The target is a DUF4926 domain-containing protein.

Target sequence: MTLATCTGSKIACFEFMEDYHTTAITNQYITVITRDGIAWHVPVYDGDTYEVTDSDGNTAIFVV

Starting minibinder sequence: SRYRLVQALKEAAERELSPEDRAFLLRGLSENPDLFRRWLRRPSLALAREIMDEIERKQGPEYTGGSFGDLRERALRVMALAIAAVQ

Backbone model:
């Protein structure tokens, strides 16, 4: 099981510098699993970082 | 590998810094996410110095652990150790 580290977050369920389980890692996106088990689709931002924006416009950044 | 660099940073910070200084550094990085992303993408001591300068400007007045210059030197060592660990 691969981990992603959150390296920036304005989204409450993702904490800075915390690790999260990932599934389905591709060069287009990763799936990141929150502590409460919710799967997030996180598209690639620039080839080796991944960034998601929630419905409020807040972002979270991940590295794998 | 970006993941390995972040883990090396966390491990070096835990080893080299007091809990208070470690928390201050991590908060400073969290408040400067674009600079931190740049460092993670192309790590260098020059960019580490830029990050610490910005942390000093933004959060330095809140620092109560002594001289910010001492924290800066130790934090730069932490970031250098992380870079070395992944090369």
């Amino acid at each position: 099981m691969t981990l992603a580290t959150c390296t920036g977050s304005k989204i409450a369920c993702f904490e800075f510098m915390e690790d999260y389980h990932t599934t389905a890692i591709t060069n287009q996106y990763i799936t990141v699993i929150t502590r409460d088990g919710i799967a997030w689709h996180v598209p690639v931002y620039d080839g080796d970082t991944y960034e998601v924006t929630d419905s409020d416009g807040n972002t979270a950044i991940f590295v794998v | 590998s970006r993941y390995r660099l972040v883990q090396a940073l966390k491990e070096a910070a835990e080893r080299e810094l007091s809990p208070e200084d470690r928390a201050f550094l991590l908060r400073g990085l969290s408040e400067n996410p674009d600079l931190f992303r740049r460092w993670l993408r192309r790590p260098s001591l020059a960019l580490a110095r830029e990050i610490m300068d910005e942390i000093e400007r933004k959060q330095g007045p809140e620092y109560t652990g002594g001289s910010f210059g001492d924290l800066r030197e130790r934090a730069l060592r932490v970031m250098a150790l992380a870079i070395a660990a992944v090369q």

Every structure and every effect on binding described here comes from computation, and none has been measured.

## Mutant 1: R37Q

Q: What happens when R37, in helix 3 of the starting binder, becomes glutamine?

A: The modelled interface improves greatly. R37 lies against the target's Y45 and I61 and forms a salt bridge with its E51. Q37 gives up Y45 and E51, keeps I61, and hydrogen-bonds to both the backbone and the side chain of target T7. The binder's R2 also gains a salt bridge to target D46 and a backbone hydrogen bond with target D48. A shorter amide, able to donate and accept hydrogen bonds, seems to suit this strand better than a long, charged side chain. R37Q is carried forward as the running best.

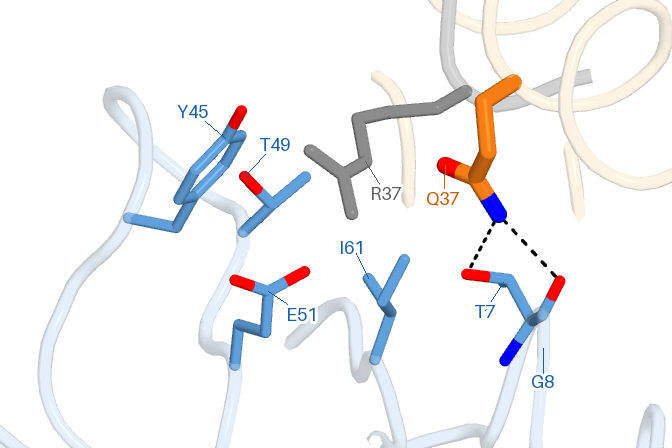
R37Q with the old side chain in gray, the new one in orange, and target residues including T7, Y45, E51 and I61 in blue. In every panel, a dashed line is a polar contact in that particular model; some don't hold up in repeat predictions, and the text doesn't count them.

## Mutant 2: I55F

Q: How does the running best respond to I55F, which puts an aromatic ring in helix 4?

A: Predicted binding is about the same. Neither isoleucine nor phenylalanine makes lasting contact with the target from here. The binder's V6 loses touch with target T7 at no apparent cost, which suggests that this contact matters little by itself. I55 stays.

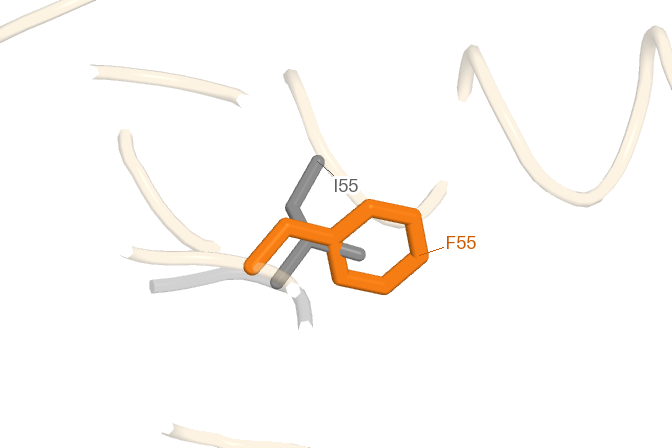
I55F, with no target residue near enough to be drawn.

## Mutant 3: K10M

Q: K10M replaces a lysine in binder helix 1 with an uncharged chain of similar length. What follows?

A: Predicted binding is much weaker. K10 rests against target M17, hydrogen-bonds to that residue's backbone and forms a salt bridge with target D19. Methionine preserves only the packing on M17. It can stand in for lysine's hydrocarbon stem but not its ammonium tip, so the missing polar interactions are the likely cause. The running best keeps K10.

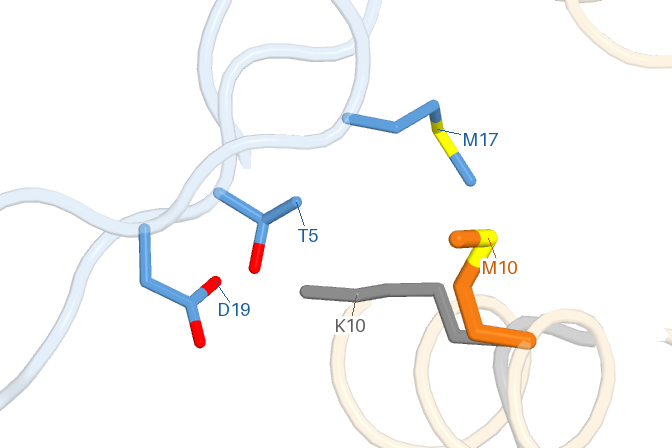
K10M beside target residues T5, M17 and D19.

## Mutant 4: V6A

Q: What is the effect of trimming V6, in binder helix 1, to alanine?

A: The modelled interface holds roughly steady. V6 sits among the target's T5, T7, M17 and V63, whereas alanine reaches only T5. Nearby, binder R2 picks up target V63, binder Y3 picks up target T5, and binder Q7 gains a hydrogen bond to target D19. These adjustments may offset the lost packing. The mutation is not carried forward.

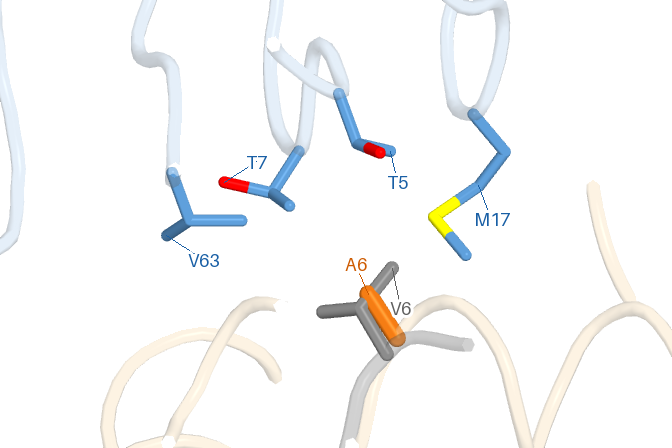
V6A among target residues T5, T7, M17 and V63.

## Mutant 5: F36L

Q: F36L exchanges an aromatic side chain for an aliphatic one in binder helix 3. How does it fare?

A: The modelled interface deteriorates. F36 touches both F16 and M17 of the target, while leucine retains only F16. Several helix 1 contacts shift as well. Both side chains are hydrophobic, so size and shape probably make the difference, with the broad ring covering more of this nonpolar patch. F36 is retained.

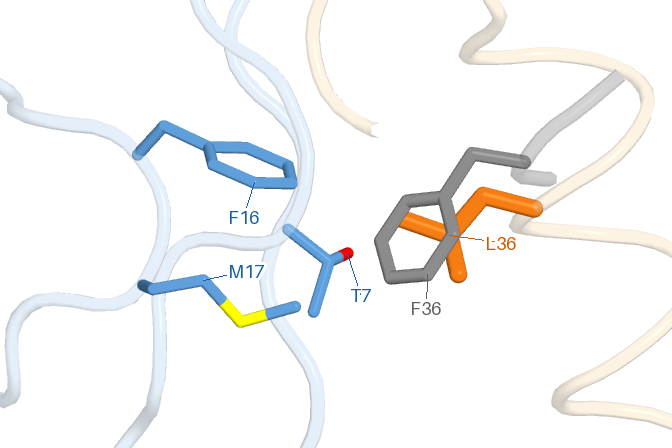
F36L with target residues T7, F16 and M17.

## Mutant 6: R2Y

Q: What does tyrosine do in place of R2, at the beginning of binder helix 1?

A: It makes predicted binding far weaker. R2 forms salt bridges with D46 and D48 in a target loop, has a backbone hydrogen bond with D48, and leans on the neighboring T49. Tyrosine lies against target D48, T49 and V63 without those polar interactions. Either the lost charge or the added ring could be responsible, and this mutant alone cannot separate them. R2Y is dropped.

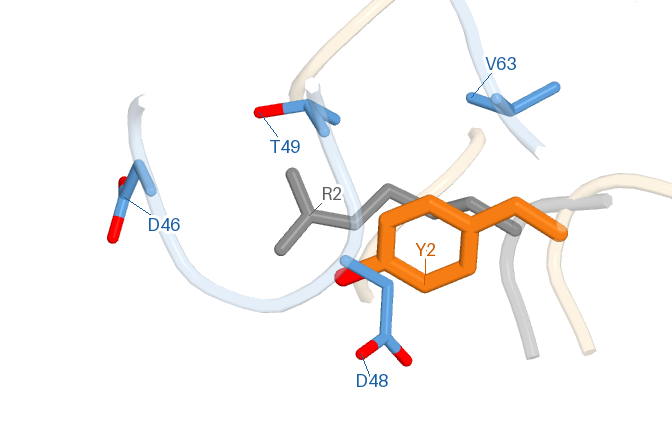
R2Y with target residues D46, D48, T49 and V63.

## Mutant 7: R2A

Q: And if the same binder arginine becomes alanine?

A: Predicted binding is essentially unchanged. A2 touches only target V63, and the salt bridges to the acidic loop are gone. Those bridges therefore appear dispensable, and lost charge alone does not explain R2Y. A poor fit of the bulky ring is the more plausible reading. The running best still carries R2.

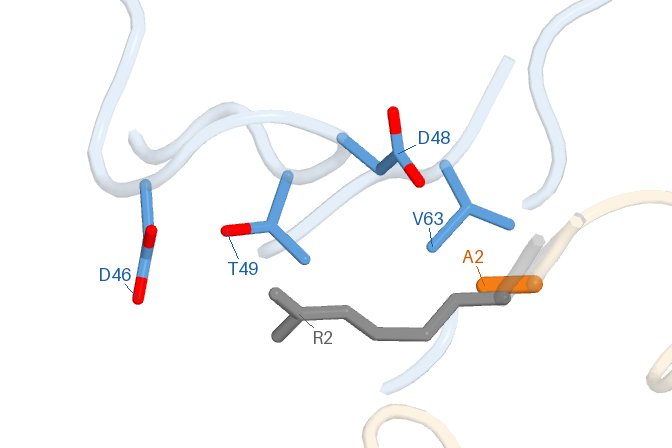
R2A with target residues D46, D48, T49 and V63.

## Mutant 8: D70S

Q: D70S removes a negative charge from binder helix 5. What is the result?

A: The modelled interface neither improves nor deteriorates appreciably. Aspartate has no persistent contact with the target here, serine makes none, and the contacts elsewhere are undisturbed. This charge seems to play little part in recognition, and the mutation is left out.

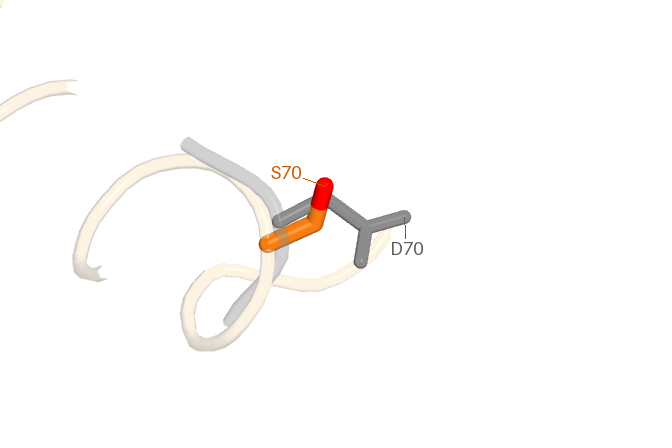
D70S, with no target residue within drawing range.

## Mutant 9: R2G

Q: What comes of removing the side chain at binder position 2 altogether, with R2G?

A: Predicted binding stays about level. Glycine only grazes target D48 and V63. Helix 1 contacts rearrange: binder Y3 gains target L3 and T5, binder Q7 hydrogen-bonds to target D19, and binder V6 loses target T7 and V63. Together with R2A, this suggests that the interface can manage without a side chain at position 2. The running best is unchanged.

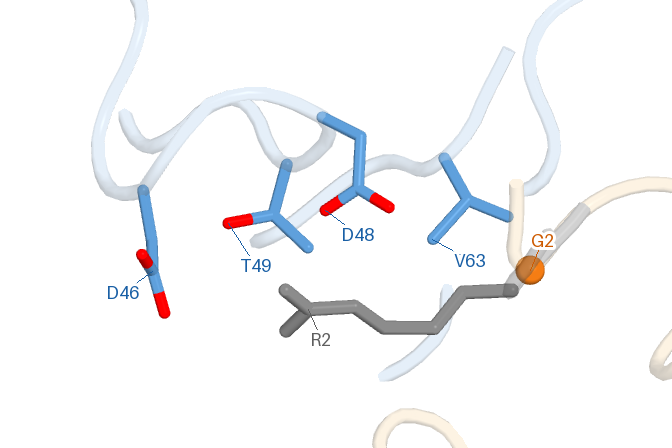
R2G near target residues D46, D48, T49 and V63.

## Mutant 10: L40S

Q: How does a small polar serine perform in place of L40, in binder helix 3?

A: The modelled interface deteriorates sharply. L40 presses against target T7, while serine finds no stable partner on the target. Binder R2 also loses several links to the acidic loop, though R2A suggests these are expendable. Threonine offers a methyl group as well as a hydroxyl, and leucine probably supplies nonpolar cover that serine is too short and polar to provide. L40 stays.

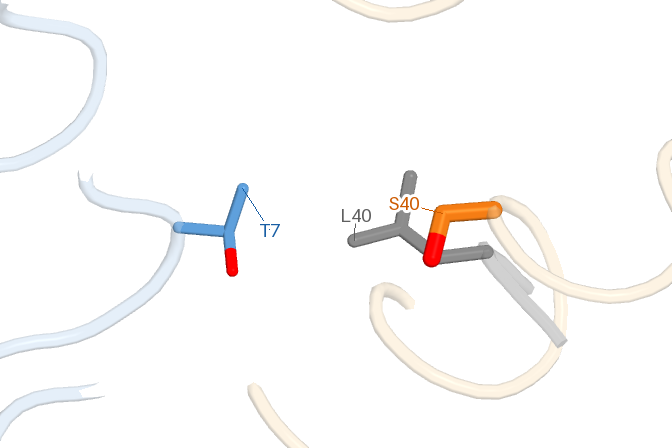
L40S opposite target residue T7.

## Mutant 11: Q37W

Q: Binder position 37 now holds glutamine. How does tryptophan compare?

A: Predicted binding is weaker with Q37W. The indole lies against target Y45 and D46, and glutamine's hydrogen bonds to target T7 and contact with target I61 disappear. Like the original arginine, tryptophan reaches Y45 without bonding to T7, and both fall behind glutamine. Engaging T7 thus appears more valuable than extending toward Y45. Q37 is kept.

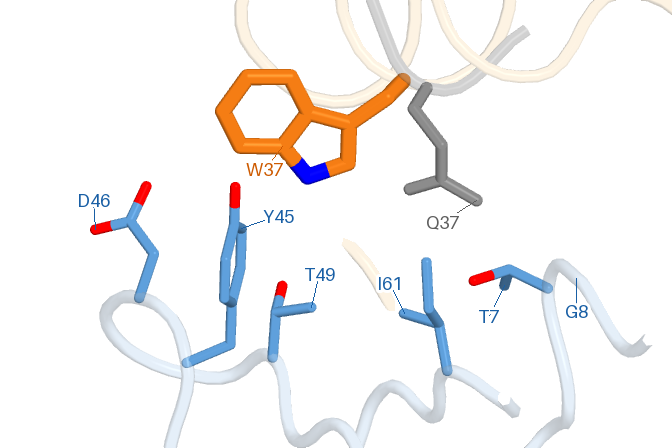
Q37W with target residues including T7, Y45, D46 and I61.

## Mutant 12: K10L

Q: What does K10L, which places a branched hydrophobic side chain in binder helix 1, do to the interface?

A: The modelled interface deteriorates by a wide margin. Leucine still touches target M17 but can neither hydrogen-bond to its backbone nor pair with target D19. Flexible methionine and branched leucine lose the same interactions and fare similarly, strengthening the inference that lysine's charged tip is what matters. K10 remains.

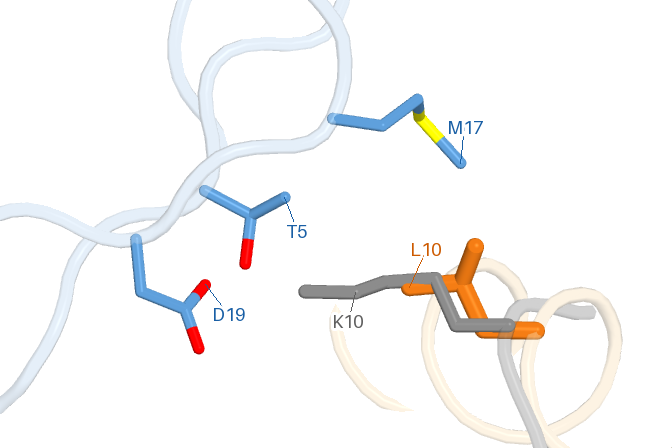
K10L beside target residues T5, M17 and D19.

## Mutant 13: L29E

Q: L29E introduces an acidic side chain into binder helix 2. What is the outcome?

A: Predicted binding becomes much weaker. Both leucine and glutamate contact target F16, and the only loss is between binder V6 and target T7, so the contacts alone do not explain the drop. A chemical explanation is plausible: a carboxylate held against a phenyl ring gives up some of its water without gaining a countercharge. The mutation is discarded.

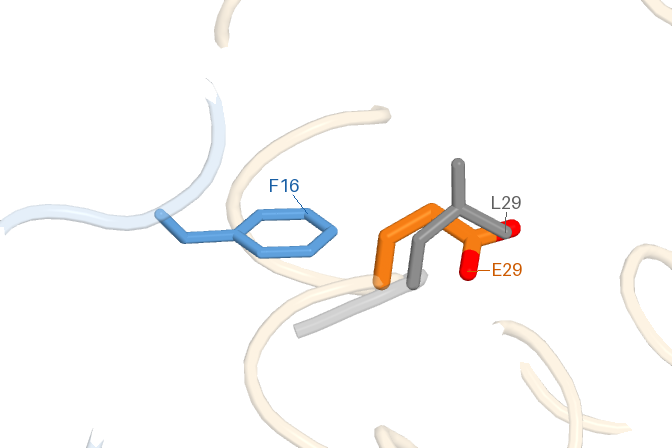
L29E next to target residue F16.

## Mutant 14: R2H

Q: Where does histidine stand among the options at binder position 2?

A: With R2H, the modelled interface deteriorates, though less than with tyrosine. H2 sits against target D48 and V63 and makes none of arginine's salt bridges. Alanine and glycine lack those bridges too, yet are tolerated. The pattern suggests that a rigid ring fits badly here, whereas a tiny residue or a flexible arginine can be accommodated. R2 stays.

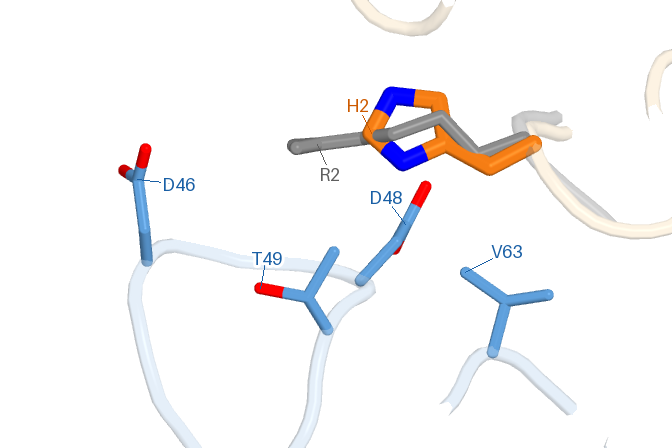
R2H with target residues D46, D48, T49 and V63.

## Mutant 15: Q7S

Q: Q7S shortens a side chain in binder helix 1 while keeping it polar. What happens?

A: Predicted binding is weaker. Q7 hydrogen-bonds to target T5, whereas serine has no consistent contact with the target. New packing by the binder's R2 and Y3 does not make up the difference. Serine can form hydrogen bonds, but it is probably too short to reach this strand. The running best retains Q7.

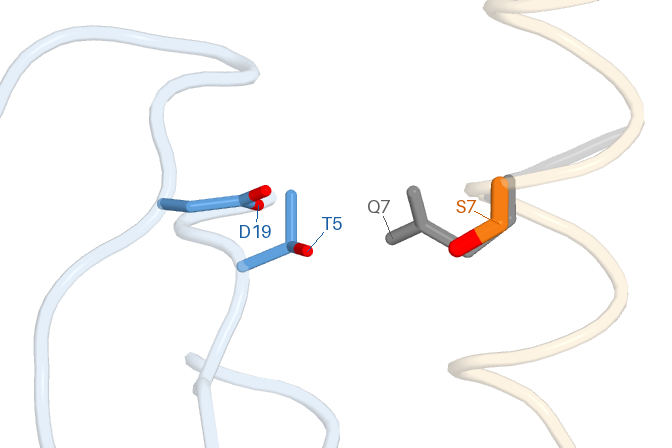
Q7S with target residues T5 and D19.

## Mutant 16: V6L

Q: What if the binder's V6 grows by one carbon, to leucine?

A: The modelled interface deteriorates greatly. L6 touches the same target residues as valine: T5, T7, M17 and V63. Meanwhile binder R2 loses its salt bridge to target D46, its backbone hydrogen bond with D48 and its contact with T49, although R2A argues against these losses as the whole cause. Since alanine is tolerated at position 6, the likeliest inference is that leucine crowds a tight space and disturbs how helix 1 sits. V6 is kept.

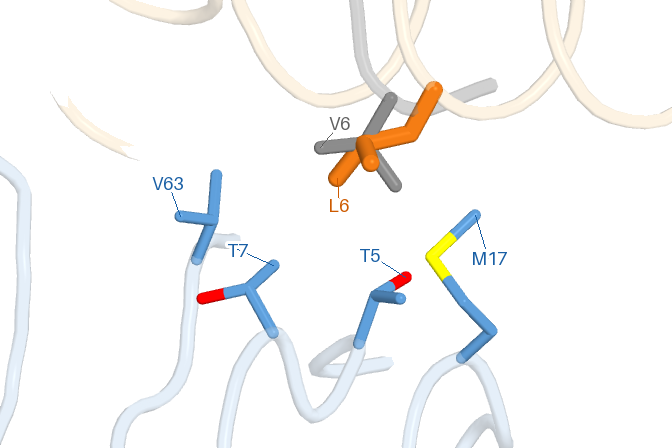
V6L among target residues T5, T7, M17 and V63.

## Mutant 17: P33N

Q: How does the binder fare when P33, in helix 3, becomes asparagine?

A: Predicted binding is stronger. Proline has no lasting contact with the target, while N33 hydrogen-bonds to the backbone of target T7, the residue that binder Q37 already engages. An additional polar link to this strand probably explains the gain, though removing proline's backbone constraint may also contribute. P33N joins R37Q in the new running best.

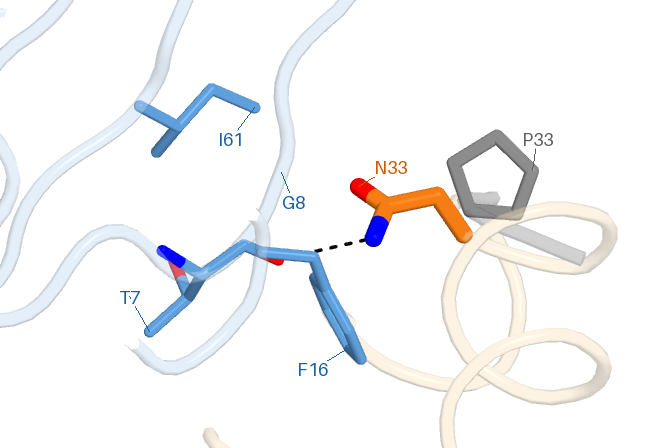
P33N with target residues T7, G8, F16 and I61.

## Mutant 18: R2A with N33

Q: With N33 now in the binder, what does R2A do?

A: There is no appreciable change in predicted binding. In this running best, R2 forms a salt bridge with target D48 and rests on target T49. Alanine trades both for a contact with target V63. The arginine therefore appears optional with either residue at position 33. R2A offers no gain and is not adopted.

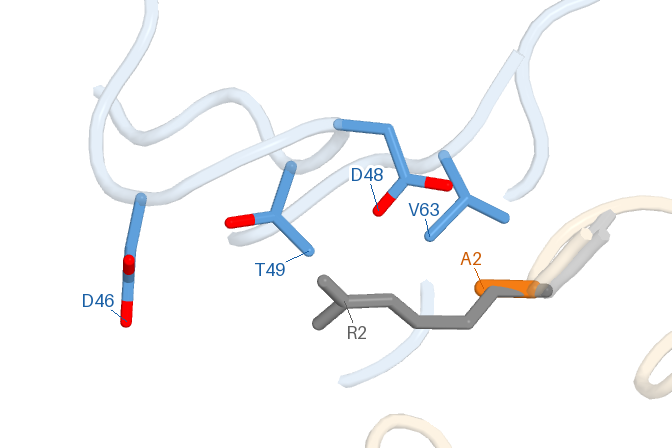
R2A in the N33 binder, with target residues D46, D48, T49 and V63.

## Mutant 19: L29F

Q: What is the effect of an aromatic ring in place of L29, in binder helix 2?

A: L29F leaves the modelled interface about as good as before. Phenylalanine lies against target F16, as leucine does, and no other contacts shift. Set beside L29E, this suggests that the position needs nonpolar character but gains nothing extra from a ring. L29 remains.

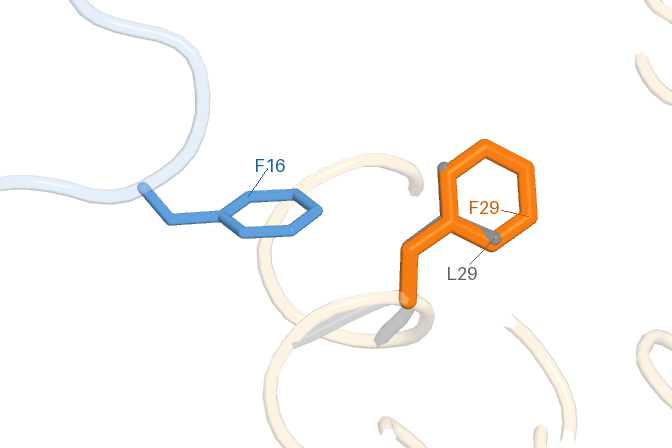
L29F next to target residue F16.

## The overall best

The best design is mutant 17, which carries P33N and R37Q. Its interface is modelled with confidence, and its predicted binding is much stronger than that of the starting binder.

Final sequence: SRYRLVQALKEAAERELSPEDRAFLLRGLSENNDLFQRWLRRPSLALAREIMDEIERKQGPEYTGGSFGDLRERALRVMALAIAAVQ

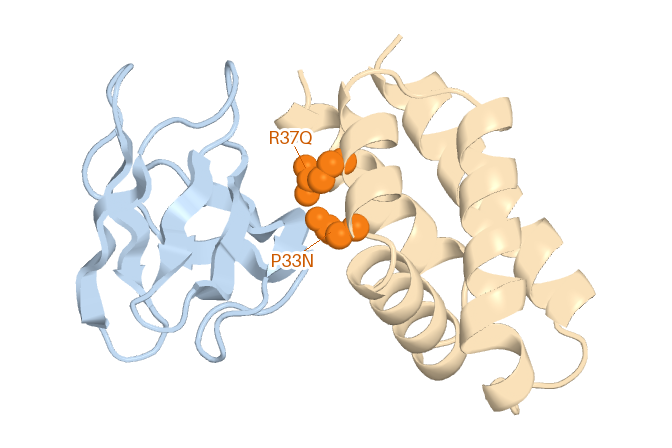
The whole final complex, with the target in pale blue, the binder in pale orange, and the side chains changed by P33N and R37Q as orange spheres.

## What this target wants from a binder

The predictions favor a binder that surrounds target T7 with both hydrogen bonds and nonpolar packing. That means amides at binder positions 33 and 37, with leucine at 40. Proline at 33, arginine or tryptophan at 37, and serine at 40 all do worse.

Over the target's F16 and M17, they favor hydrophobic cover: phenylalanine rather than leucine at binder position 36, and leucine or phenylalanine rather than glutamate at 29.

Along binder helix 1, they favor polar side chains with enough reach. K10 links to the target's M17 backbone and D19, which methionine and leucine cannot do, and binder Q7 reaches target T5 where serine does not. Binder position 6 is best kept small, as valine or alanine, and leucine should be avoided there. Position 2 accepts arginine, alanine or glycine, so its salt bridges appear optional, but the rings of histidine and especially tyrosine weaken predicted binding.